The target is a heme NO-binding domain-containing protein from Flavobacteriaceae. Its site, approached here by a nanobody, is a patch of helices with a short connecting loop.

Target sequence: MKGFIFTNFLDFVEKSHGLEMVDDMISNTNLASGGVYSAFNSYDYNELVVLLTYFSKQTEIKDVVILEQFGRFVFPYLIGKHSYITKNYSKPLDFLAGIENHIHIEVKKIYNDADLPTFKVKNRTDNKLTLIYKSSRGLTYFAIGLIKESLNHFDVEGSVLIDDSYDKNEGVKLDIQLLT

Starting nanobody: DVQLVESGGGLVQPGGSLRLSCAASGFTFEKSVLGWFRQAPGKEREFIGAIAWGLGFTYYADSEQGRFTISRDNSKNTLYLQMNSLRPEDTAVYYCAKLGPGRYSIVRPSSYAYWGQGTLVTVSS

Numbering runs sequentially along each chain, with no antibody scheme. The site spans helical target residues from Phe12 to Asp24 and from Gln58 to Phe73, the latter stretch interrupted by the loop of Glu60, Ile61 and Lys62. All structures and rankings here come from computation, and none from measurement. Each mutant is made from and compared with the reference, the best design so far.

The first mutant combines Glu30 to Ser in CDR1 with Val107 to Ile in CDR3, and it ranks better. Neither residue at binder position 30 makes a lasting target contact, while Ile107, one carbon larger than valine, keeps the contact with target Glu60. Either mutation could be responsible, and both enter the reference.

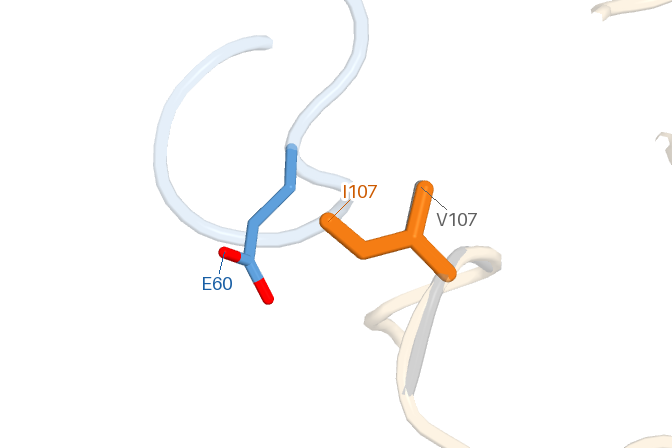
Val107 to Ile beside target Glu60, with the old side chain gray, the new one orange and the target blue. Only one of the repeated predictions is pictured each time, with dashes for its possible hydrogen bonds; some don't hold up in repeat predictions, and the text doesn't count them.

Trp53 to Asn, in CDR2, ranks worse. Tryptophan lies against target Ser16, His17 and Gly18, whereas asparagine keeps only the backbone hydrogen bond to Ser16. A polar amide may suit this position less well than a hydrophobic side chain, and Trp53 is retained.

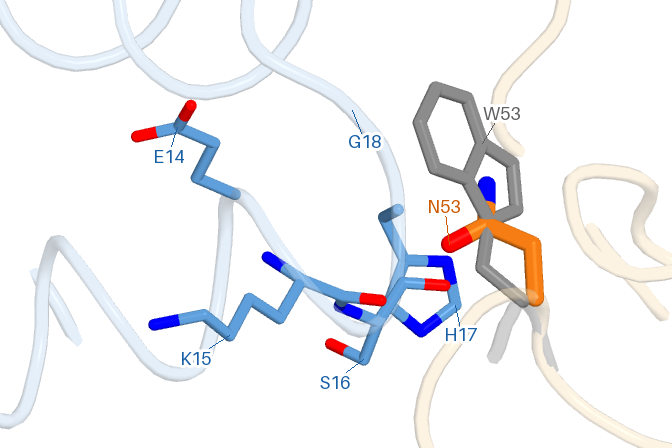
Trp53 to Asn, with target Glu14 through Gly18.

With Ile107 to Tyr, computed binding goes down sharply. Tyrosine reaches target Ile61 as well as Glu60, but binder Tyr59 loses its contact with target His17. The large ring may be hard to accommodate beside the target loop, so touching more residues need not mean fitting better. The reference keeps Ile107.

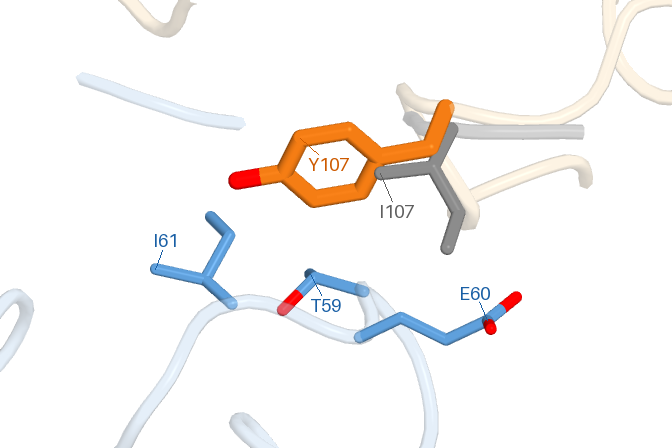
Ile107 to Tyr near target Thr59, Glu60 and Ile61.

Ala52 to Leu, in CDR2, ranks better and is carried forward. Alanine touches only target Ser16, while leucine extends to Ile61 too, spanning both parts of the site. Binder Phe57 gains contacts with target Ile61 and Ile66, and binder Tyr59 trades its contact with target His17 for a hydrogen bond to the backbone of Lys62. The longer nonpolar side chain plausibly fills space and helps its neighbours settle.

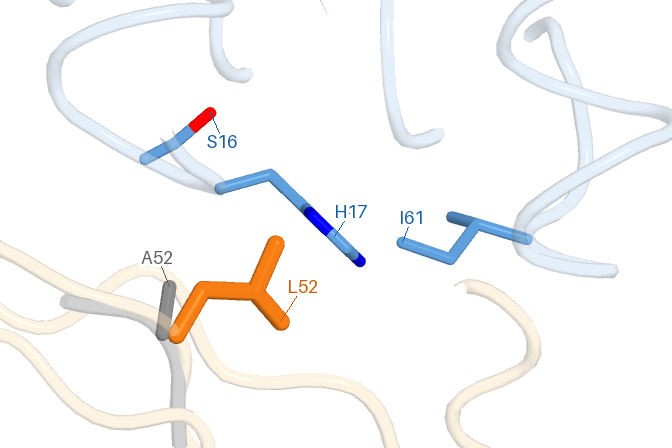
Ala52 to Leu among target Ser16, His17 and Ile61.

Changing Arg108 to Lys in CDR3 leaves the ranking about the same, so arginine stays. Lysine gives up the close packing against target Glu60 but preserves the salt bridge, suggesting that positive charge matters more here than exact shape.

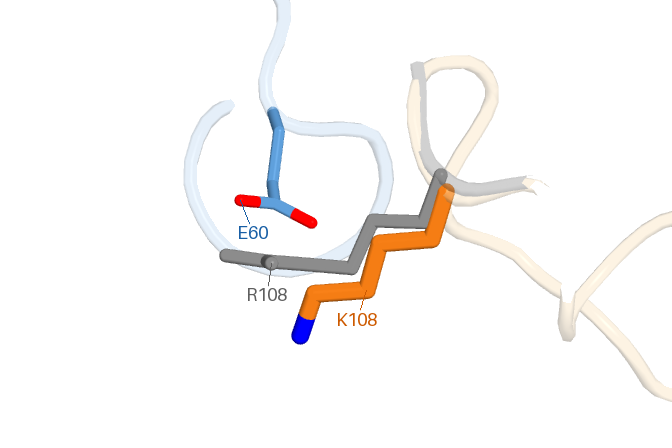
Arg108 to Lys beside target Glu60.

The Ile107 to Asp mutant ranks far worse and is set aside. The nanobody adopts a different pose, in which Asp107 lacks the contact with target Glu60 and instead forms hydrogen bonds with target Ser38 and the backbone of Ala39. In the original pose, two negative charges would sit close together, and their repulsion is a likely cause.

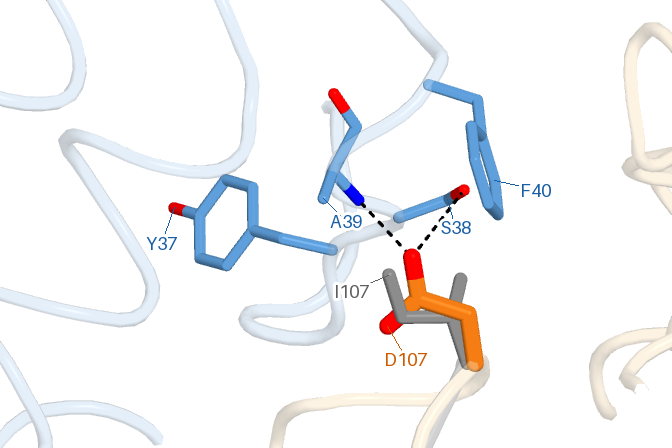
Ile107 to Asp, with the old binder laid onto the new pose near target Tyr37, Ser38, Ala39 and Phe40.

Arg103 to Ser, also in CDR3, makes little difference to computed binding and is not kept. Both side chains only graze target His17, so the arginine probably contributes little. Binder Phe57 and Tyr59 lose packing against target Ile66 and Lys62, respectively, at no evident cost.

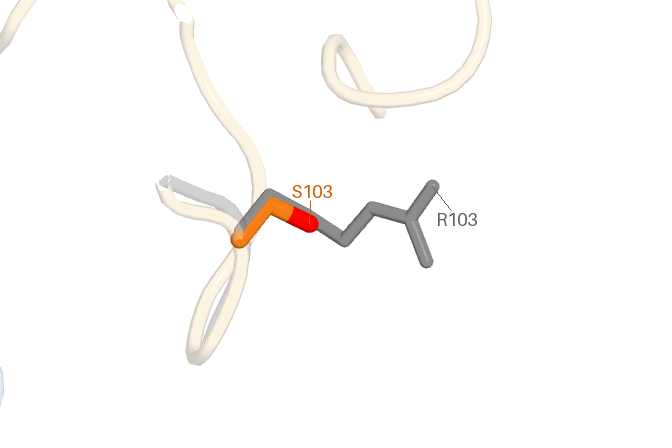
Arg103 to Ser, with no target residue close enough to draw.

For Arg108 to Tyr, computed binding goes down. The ring still rests against target Glu60 but cannot form the salt bridge. Binder Ser105 also loses its hold on Glu60, and binder Tyr59 its hydrogen bond to target Lys62, although binder Leu52 gains a contact with target His17. Read alongside the lysine mutant, this points to the value of a positive charge, and Arg108 remains.

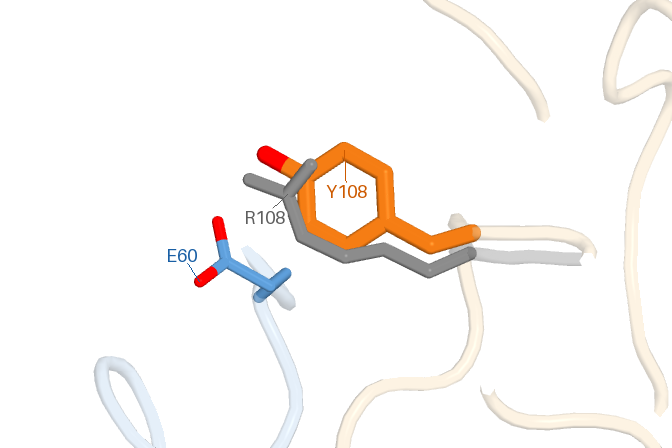
Arg108 to Tyr beside target Glu60.

Trp53 to Leu ranks better and becomes part of the reference. Tryptophan touches target Lys15 through Gly18 and shares a backbone hydrogen bond with Ser16, yet leucine has no persistent target contact. Binder Leu52 also loses target Ser16 and Ile61, and binder Phe57 loses target Phe12, while binder Tyr104 gains a hydrogen bond to target Asp24. These contacts do not readily explain the improvement. Since asparagine ranks worse here, a smaller but still hydrophobic residue may let the loops sit more comfortably.

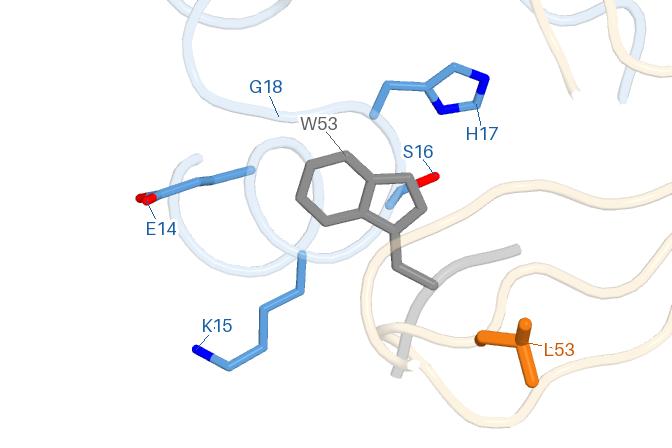
Trp53 to Leu, with target Glu14 through Gly18.

In CDR1, Val33 to Leu ranks far worse. Valine only brushes target Ser16 and His17, whereas leucine presses against His17, and the hydrogen bond between binder Tyr104 and target Asp24 disappears. The extra bulk may crowd the histidine, which Tyr104 also contacts. Valine is kept.

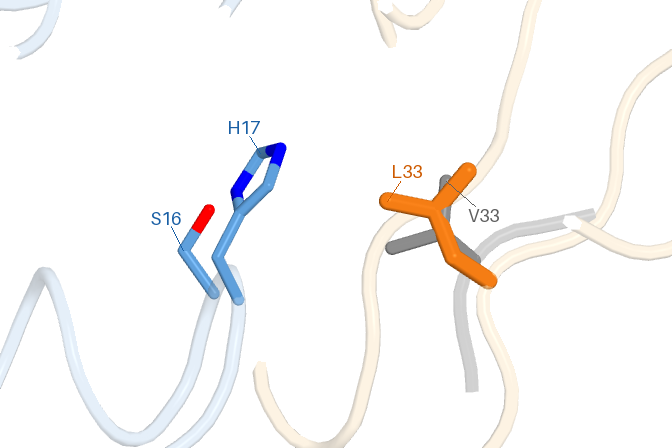
Val33 to Leu near target Ser16 and His17.

Ser105 to Leu, in CDR3, sends computed binding steeply down and is dropped. Serine makes a backbone hydrogen bond with target Gln58 and both touches and hydrogen-bonds to Glu60. The mutant cannot be placed reliably on the target, so its contacts are unknown. Leucine is probably too bulky, and it lacks serine's hydroxyl.

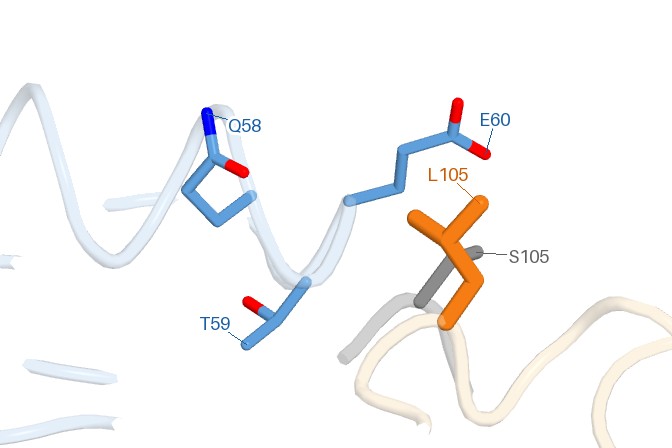
Ser105 to Leu, with target Gln58, Thr59 and Glu60.

At the same position, Ser105 to Thr ranks worse. Threonine preserves the interactions with target Gln58 and Glu60, and binder Leu52 regains target Ser16, so the contacts leave the decline unexplained. Perhaps even an added methyl group strains this part of the loop. Serine stays in the reference.

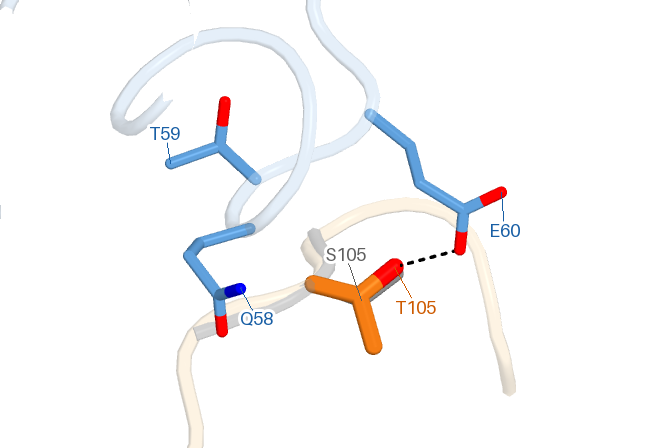
Ser105 to Thr, with target Gln58, Thr59 and Glu60.

The CDR2 mutation Gly56 to Asp ranks about level with the reference and is not adopted. Neither residue holds a contact with the target, which may be why the added charge is tolerated.

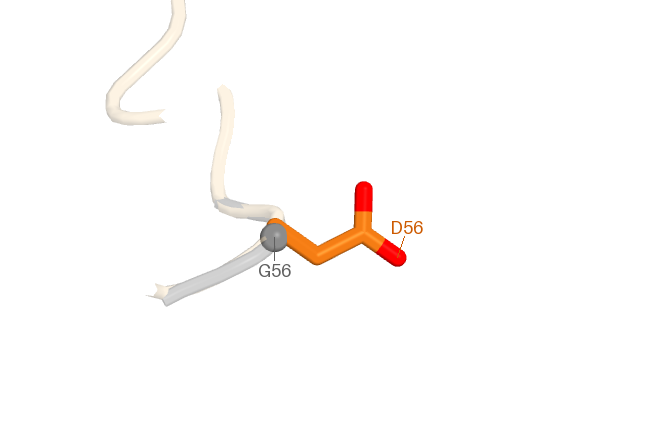
Gly56 to Asp, with no target residue near enough to show.

With Tyr104 to Phe in CDR3, computed binding is essentially unchanged, so tyrosine stays. Removing the hydroxyl removes the hydrogen bond to target Asp24. The residue still lies against target His17, Met21, Asp24 and Gln58, keeps its backbone hydrogen bond to His17 and now touches Glu20, while binder Leu52 regains target Ser16. The ring appears to matter more than the hydroxyl, though the new contacts may compensate.

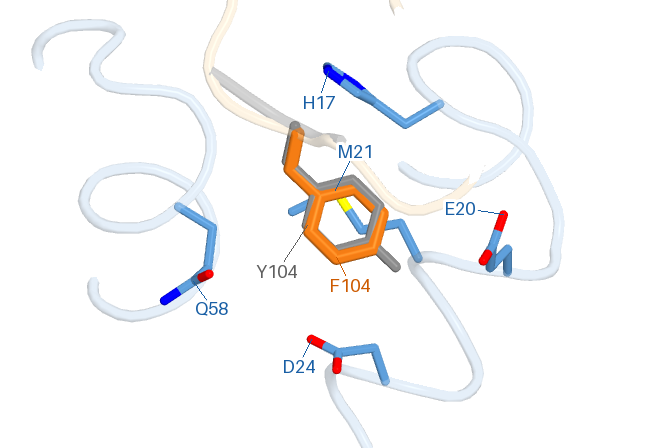
Tyr104 to Phe among target His17, Glu20, Met21, Asp24 and Gln58.

Pro101 to Asn, in CDR3, ranks about the same and is not carried forward. Proline's faint contact with target Glu20 vanishes, and binder Leu52 again touches target Ser16. Neither that faint contact nor proline's rigidity seems essential.

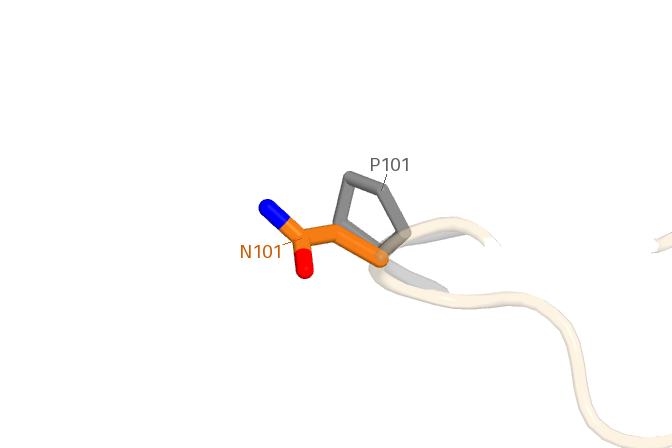
Pro101 to Asn, with no target residue within drawing distance.

The best design overall carries Glu30 to Ser, Ala52 to Leu, Trp53 to Leu and Val107 to Ile. It ranks far better than the start, and its interface is predicted with confidence.

Final nanobody: DVQLVESGGGLVQPGGSLRLSCAASGFTFSKSVLGWFRQAPGKEREFIGAILLGLGFTYYADSEQGRFTISRDNSKNTLYLQMNSLRPEDTAVYYCAKLGPGRYSIIRPSSYAYWGQGTLVTVSS

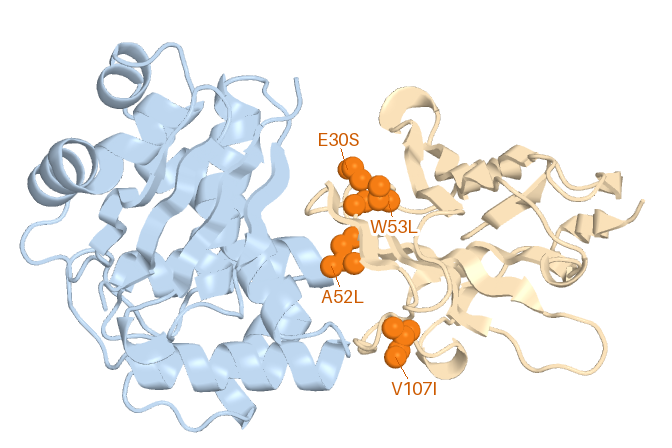
The final complex, with the target pale blue, the binder pale orange and the side chains that differ from the start as orange spheres.

Against this target, the predictions favor a CDR3 that engages both parts of the site. An aromatic ring at binder position 104 covers target His17, Met21, Asp24 and Gln58, while the backbones of binder Gly102, Ser105 and Ile106 form hydrogen bonds to target Glu20, Gln58 and Thr59, respectively. Around target Glu60, the favored binder has a small serine at 105, a branched aliphatic residue such as isoleucine at 107, and arginine or lysine at 108.

The rest of the modelled interface rests on large hydrophobic side chains and a salt bridge, at positions these mutants leave untested. Binder Leu55 meets target Phe12, Lys15, Ser16 and Phe73, binder Phe57 and Tyr59 together cover target Ile61, Val65 and Gln69, and the binder's framework Asp62 pairs with target Lys62. Leucine is favored at binder positions 52 and 53, although neither keeps a steady target contact in the final model. The changes to avoid, by these predictions, are extra bulk at binder positions 33 and 105, asparagine at 53, a large ring or a negative charge at 107, and loss of the positive charge at 108.